# Side-chain replacements in a nanobody against a Micrococcales globin

The starting design was a 120-residue nanobody modelled against a largely helical face of a globin from Micrococcales. All structures and binding outcomes described here came from computation, not from measurement.

Target sequence: MGDAREAAEAASSDSFYAQVGGHETFEKLTREFYARVAEDPDFKALYPEQDLGPAEERLRMFLEQYWGGPTTYSEQRGHPRLRMRHAPFPVDTWARETWLRHMRAAMDTLELSPLHDGIMWDYFDRAAHAMVNRPG

Starting nanobody: QVQLVESGGGLVQAGGSLRLSCAASGFDSNDYSEAWFRRAPGKEREFVAYIGIRGDVTEYTDSVKGRFTISRDHAKNTVSLQMNSLRPEDTAVYYCAKLRMDGGPFYIYWGQGTRVTVSA

Here is the predicted structure of the unmutated complex.
């Protein structure tokens, strides 16, 4: 019995957003993701906009808030659900797998610690699988 | 309250194996991911292994990849760490942890620790 429950000194006082590098990390993540979407014609066809910039900004703001950063997304669009699946994620198997492939590649560019990478990737994986597993 | 209790530590020779277990009680849901950390004498606590909420995402620190395996048994409410090909540098107190995102803050609940000693 040696460890004093000092565990919370970083985790209980700092948001996950801050721990992974804040705005810069999520800006890079969504930039890298959408750069790959822009170069994938079959997947890009699912987006109605020719300019992906607004979608990139919305995803960045959502993720920043979800992980404990600025609340800009709620102030503009309403509060996100903390554990709920997010429309409009992919609704069929091909779209899910393609979305995850692009997101994994973008995540890899961040070079996060294994712990932080696992936590973030577990979220994306869960969100994508929940969308496909819905009945109807 | 919540409790996490590790077991399975002990003395083992280099090249040997141990299986650590972590029993959880008092938690009100299964929306926790789980991890193992370790602290060697005179060193900072370091991450060892992670398993996501659904159990299909795992991550390991580089020094243990291919040797350690994290697993979870939902029916028994336990998480385990199978440690193979042990080395003297794996000597440490091992802690299990449950992790949860809640409205922004990120919480870690720590176990008491179990000692692993690997002799040459």

Residues are numbered sequentially along each chain, without an antibody numbering scheme. The binder's framework residues F37 and F47 covered target L115, while Y50 in CDR2 lay across target L115, G118, I119 and D122. Further along CDR2, I53, R54 and V57 met the helical stretch from target W121 to H129. In CDR3, L99, M101 and F106 together reached target F16, W67 and I119.

Each round tested replacements on the template, meaning the best design so far, which at first was the starting design.

## Round 1: G52->Y + R54->G

G52->Y + R54->G was predicted to destabilize the complex severely. In CDR2, G52 had grazed target D122, and R54 had formed a salt bridge with target D125 while lying against R126 and H129. The variant could not be placed reliably on the globin. A tyrosine may have crowded the helix, or losing the arginine may have mattered, but the pair did not separate these effects.

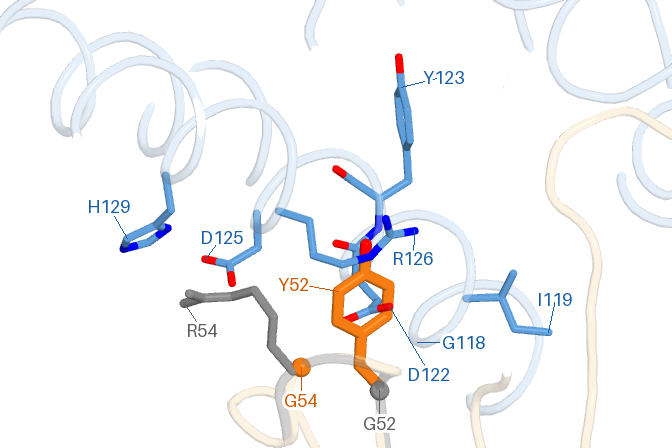
G52->Y + R54->G overlaid on the template's pose near target D122, D125, R126 and H129, with old side chains in gray, new ones in orange and target residues in blue. Each close-up shows one of several predicted models, with close polar atoms joined by dashes; the discussion ignores those that don't recur across predictions.

## Round 2: Y50->I

A large predicted destabilization also followed Y50->I. The CDR2 tyrosine had spanned target L115, G118, I119 and D122, and with isoleucine no dependable binding arrangement emerged. A glycine such as target G118 leaves a shallow hollow on a helix, which a flat ring probably covers better than a short, branched side chain.

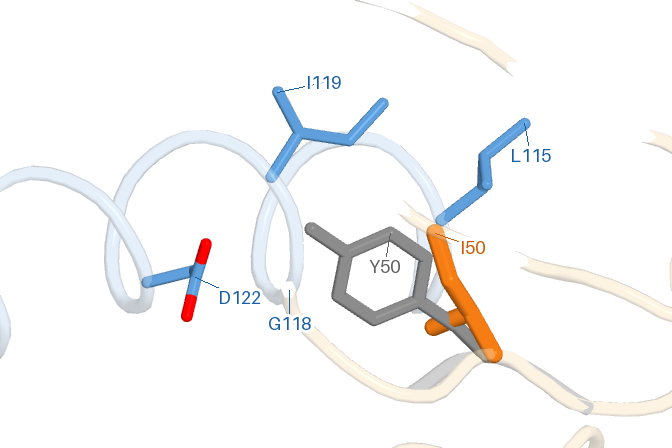
Y50->I overlaid on the template's pose, with target L115, G118, I119 and D122.

## Round 3: I53->Y

The CDR2 replacement I53->Y was predicted to destabilize the complex greatly. Yet tyrosine, like isoleucine, made a backbone hydrogen bond to target D122 and rested against target R126. The contacts therefore did not explain the loss, although the ring may have been too bulky for this part of the loop.

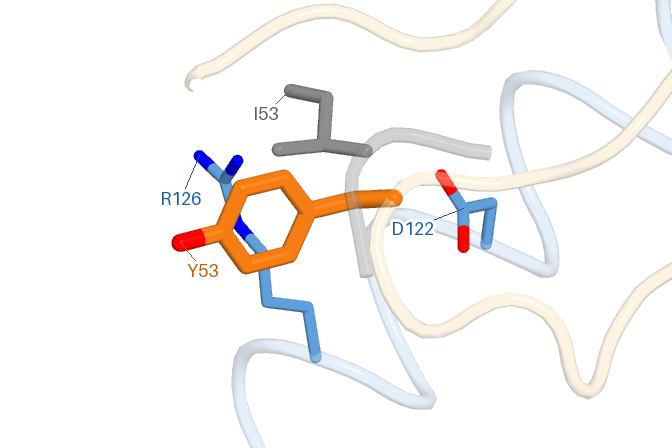
I53->Y beside target D122 and R126.

## Round 4: G104->I

With G104->I, the complex was predicted to be much less stable. This CDR3 glycine had only brushed target W67 and G68, but its replacement left the binder's position uncertain. Glycine fits tight spaces and adopts backbone angles that other residues resist, and either property could have been needed here.

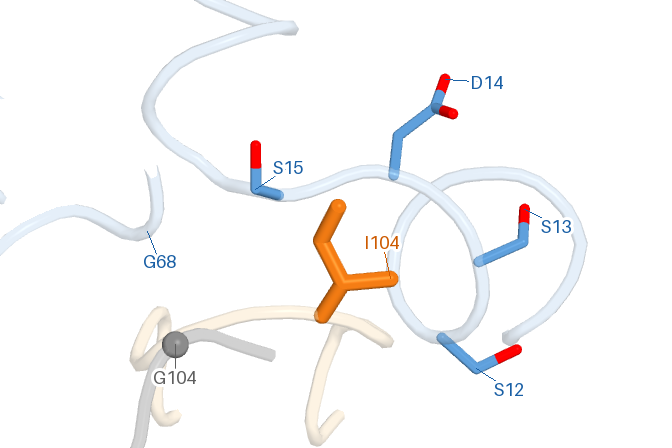
G104->I overlaid on the template's pose, with target S12 to S15 and G68.

## Round 5: G103->V

One residue earlier in CDR3, G103->V was predicted to destabilize the complex sharply. G103 had no persistent contact with the target, and the variant had no trustworthy placement. Lost contacts could not account for this, so the cause may have lain in the shape of the loop.

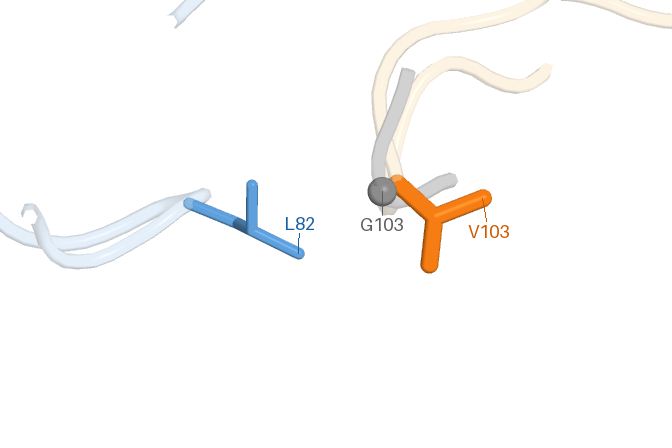
G103->V overlaid on the template's pose, with target L82.

## Round 6: I53->N

I53->N brought a large predicted destabilization, and the starting design remained the template. Isoleucine had met target R126 and bonded through its backbone to D122, whereas the asparagine variant yielded no convincing complex. Asparagine's short side chain offers little nonpolar surface, perhaps too little to lie along an arginine.

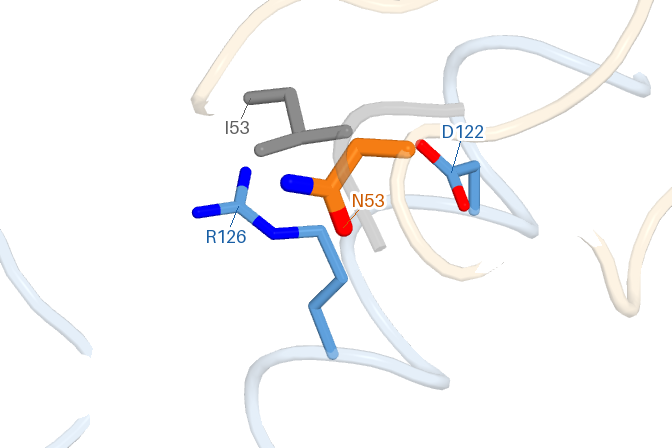
I53->N with target D122 and R126.

## Round 7: I53->Q

I53->Q was predicted to stabilize the complex, and this variant became the template. Glutamine kept both the backbone hydrogen bond to target D122 and the contact with R126, so the contacts alone did not reveal its advantage. One reading fits all four residues seen here: glutamine reaches further than asparagine, is slimmer than tyrosine, and suits charged surroundings better than isoleucine.

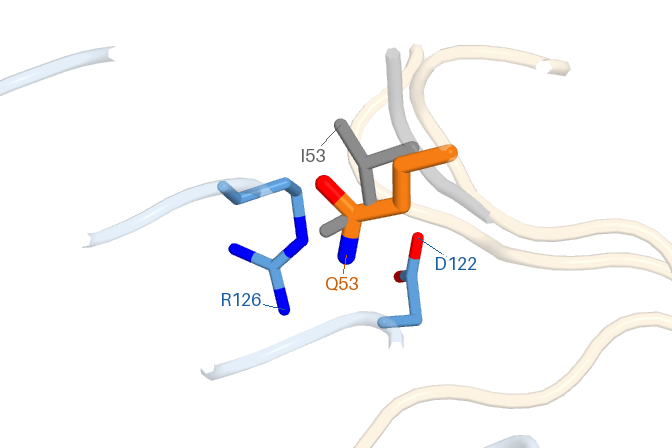
I53->Q next to target D122 and R126.

## Round 8: M101->V + P105->I

Together, M101->V + P105->I were predicted to stabilize the complex, and both entered the template. In CDR3, M101 had touched target F16 and W67, and valine retained only W67. P105 had rested on target S12, whereas isoleucine merely skimmed A10, D14 and S15.

The new contacts appeared elsewhere. Binder G104 formed a backbone-to-backbone hydrogen bond with target F16, binder Y107 met target A10, and binder V2 met target A4. The loop seemed to have settled differently against the globin's N-terminal region, though neither replacement could be credited alone.

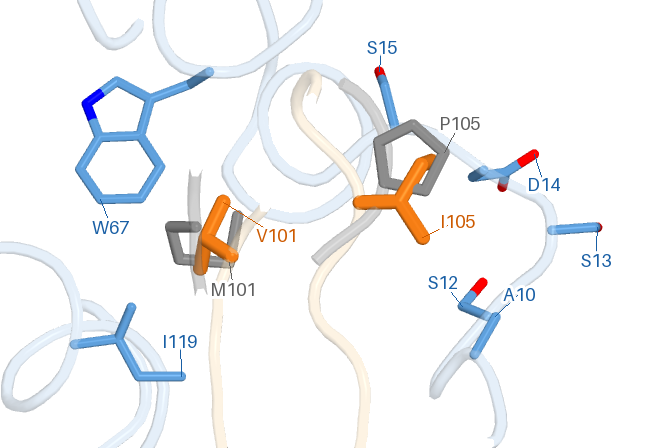
M101->V + P105->I with target A10, S12 to S15, W67 and I119.

## Round 9: G52->K + G104->M

G52->K + G104->M was predicted to destabilize the complex heavily and was not kept. Binder G52 had sat at the edge of target D122, and G104 had held the backbone bond to target F16. No reliable model of the bound variant emerged. The result agreed with rounds 1 and 4 in suggesting little room for large side chains, although G52 had not been replaced on its own.

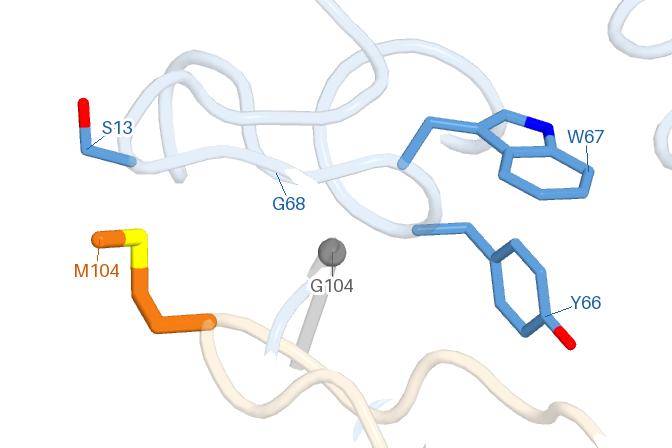
G104->M overlaid on the template's pose, with target S13, Y66, W67 and G68.

## Round 10: D28->Q

Predicted stability stayed about the same with D28->Q, and the template was retained. Neither residue at this CDR1 position engaged the target consistently, which probably explains why removing the negative charge mattered so little.

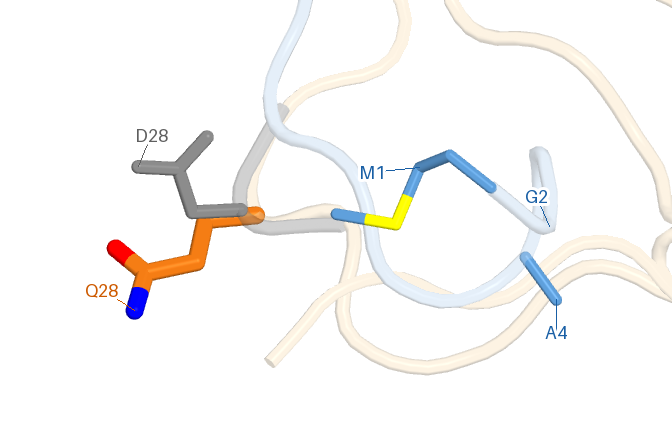
D28->Q with target M1, G2 and A4.

## Round 11: G26->S + L99->V

G26->S + L99->V was predicted to leave stability essentially unchanged and was not carried forward. Position 26 in CDR1 made no lasting contact before or after. In CDR3, valine gave up the faint contact of L99 with target L115, and binder V2 also parted from target A4. Both contacts thus appeared to be peripheral.

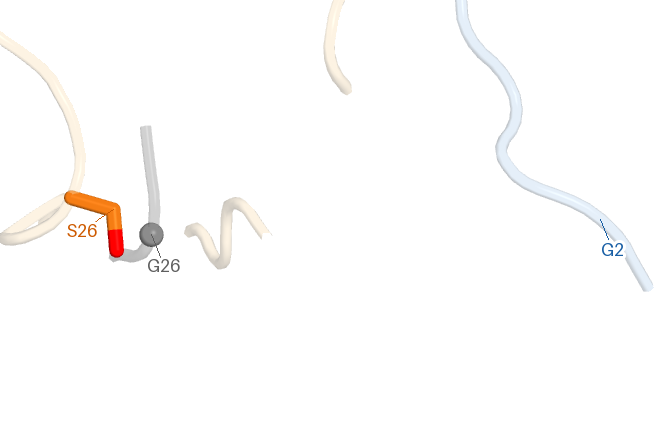
G26->S with target G2.

## Round 12: V57->L + F106->S

The pair V57->L + F106->S was predicted to destabilize the complex, so the template stood. In CDR2, leucine kept valine's contacts with target W121 and D122 and exchanged D125 for G118. In CDR3, serine preserved the backbone hydrogen bond with target A11 but lost the ring's packing against A11, F16, L115 and I119. Uncovering that hydrophobic patch was a plausible cause, though the leucine may have contributed.

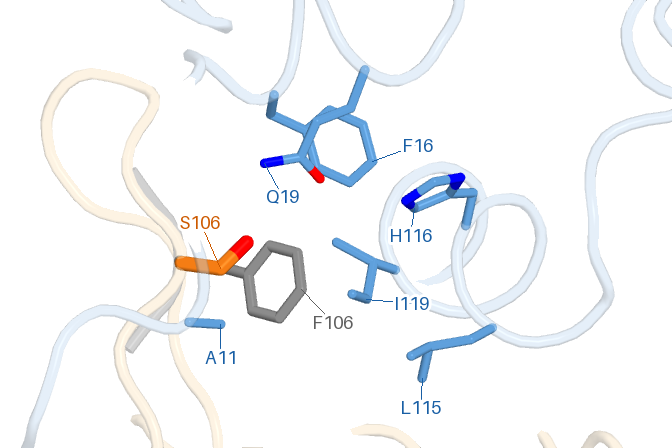
F106->S with target A11, F16, L115 and I119.

## Round 13: R54->T

R54->T was predicted to be roughly neutral and was not adopted. Threonine still touched target R126 but lost the salt bridge to D125 and both the packing and the hydrogen bond with H129. Binder Y107 also left target A10. Exposed salt bridges often contribute little because water competes for both charges, which may have applied here. In hindsight, this cast suspicion on G52->Y in round 1, without clearing glycine at position 54.

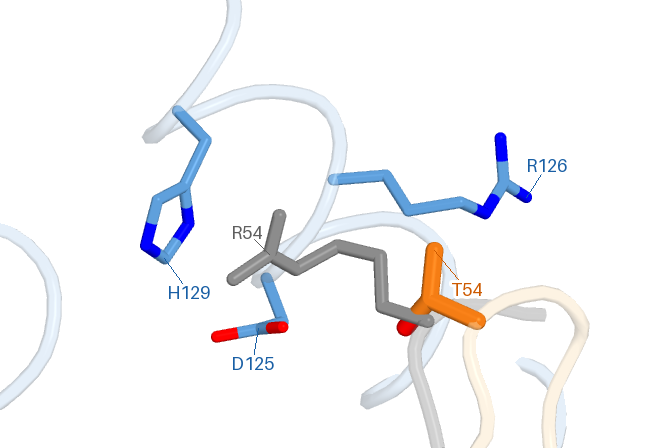
R54->T beside target D125, R126 and H129.

## Round 14: Y32->L

Y32->L made no appreciable difference to predicted stability, leaving the template as it was. The CDR1 tyrosine had lightly touched target A4, and leucine found no regular partner. Framework W110 gained packing and a hydrogen bond with target E9, but these brought no net benefit.

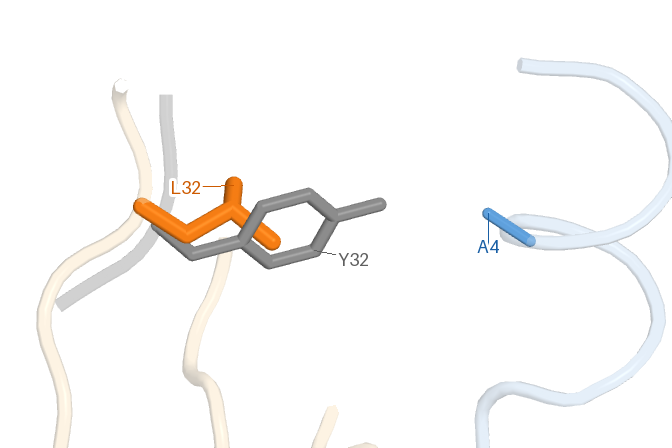
Y32->L with target A4.

## Round 15: R54->Q + R100->K

The complex was predicted to be about as stable with R54->Q + R100->K as without, and neither was kept. Like threonine, glutamine at position 54 retained target R126 while giving up D125 and H129, again suggesting that the salt bridge was dispensable. At position 100 in CDR3, lysine conserved the positive charge, and neither side chain held a steady contact.

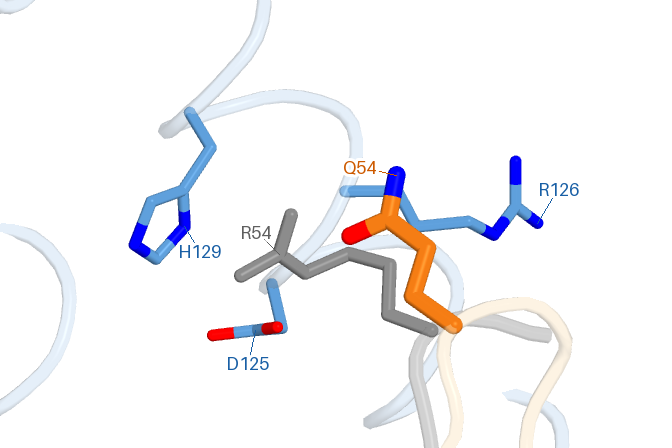
R54->Q near target D125, R126 and H129.

## Round 16: F106->L

F106->L was predicted to stabilize the complex and was taken into the template. Leucine kept the backbone hydrogen bond with target A11 and the packing against A11 and I119, but no longer reached F16 or L115. Binder W110 gained a contact with target E9, although a similar gain had not helped in round 14.

Read alongside the serine variant, this suggested that the CDR3 site preferred a hydrophobic side chain but did not need a ring. Leucine may simply have fitted more comfortably, despite touching less of the target.

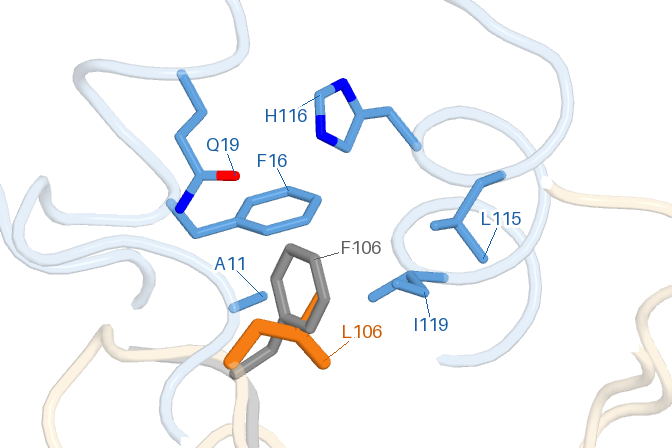
F106->L among target A11, F16, L115 and I119.

## Round 17: D56->L

D56->L was predicted neither to stabilize nor to destabilize the complex appreciably, and the template kept its aspartate. This CDR2 residue had lain near target D125, another negative charge. Leucine removed that pairing but made no lasting contact of its own, so the repulsion was probably weak or screened by solvent.

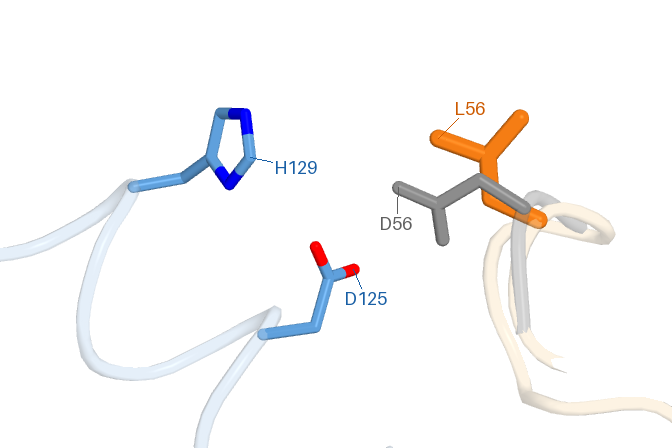
D56->L with target D125 and H129.

## The resulting design: I53->Q + M101->V + P105->I + F106->L

The best design overall was the template from round 16. Its interface was modelled with confidence, and its complex was predicted to be far more stable than that of the starting design.

Final nanobody: QVQLVESGGGLVQAGGSLRLSCAASGFDSNDYSEAWFRRAPGKEREFVAYIGQRGDVTEYTDSVKGRFTISRDHAKNTVSLQMNSLRPEDTAVYYCAKLRVDGGILYIYWGQGTRVTVSA

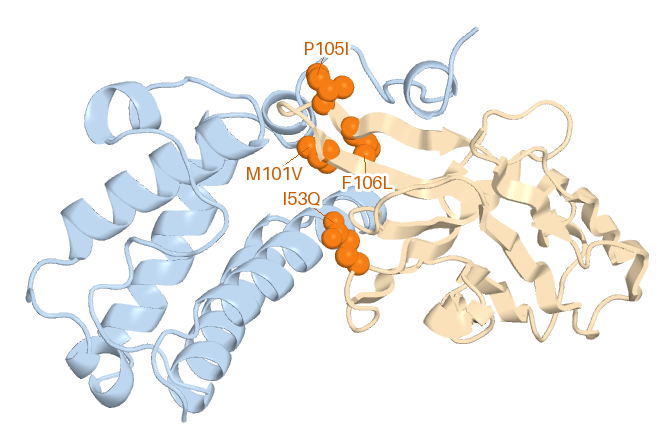
The whole final complex, with the target in pale blue, the binder in pale orange and the side chains that differ from the start as orange spheres.

## What this globin asks of a binder

The predictions favored aromatic cover for the target surface from P114 to D122, supplied by binder F37, F47 and Y50. Only Y50 was tested, and isoleucine could not substitute for it. Beside target D122 and R126, binder position 53 did best with glutamine and poorly with tyrosine or asparagine, while V57 provided a compact contact with target W121.

In CDR3, the favored side chains were aliphatic: leucine at 106 against target A11 and I119, and valine at 101 against target W67, introduced together with isoleucine at 105. Backbone hydrogen bonds from binder G104, L106 and I108 tied this loop to target F16, A11 and E9, respectively.

The predictions also favored keeping the binder's glycines at 103 and 104, and probably at 52, and avoiding bulk there. A small polar residue at 106 looked unfavorable, though it was seen only in a pair. Little was gained or lost by changing the charges at 54 and 56 or the tested CDR1 residues, which suggested that close fit and loop shape mattered more to this surface than charge pairing.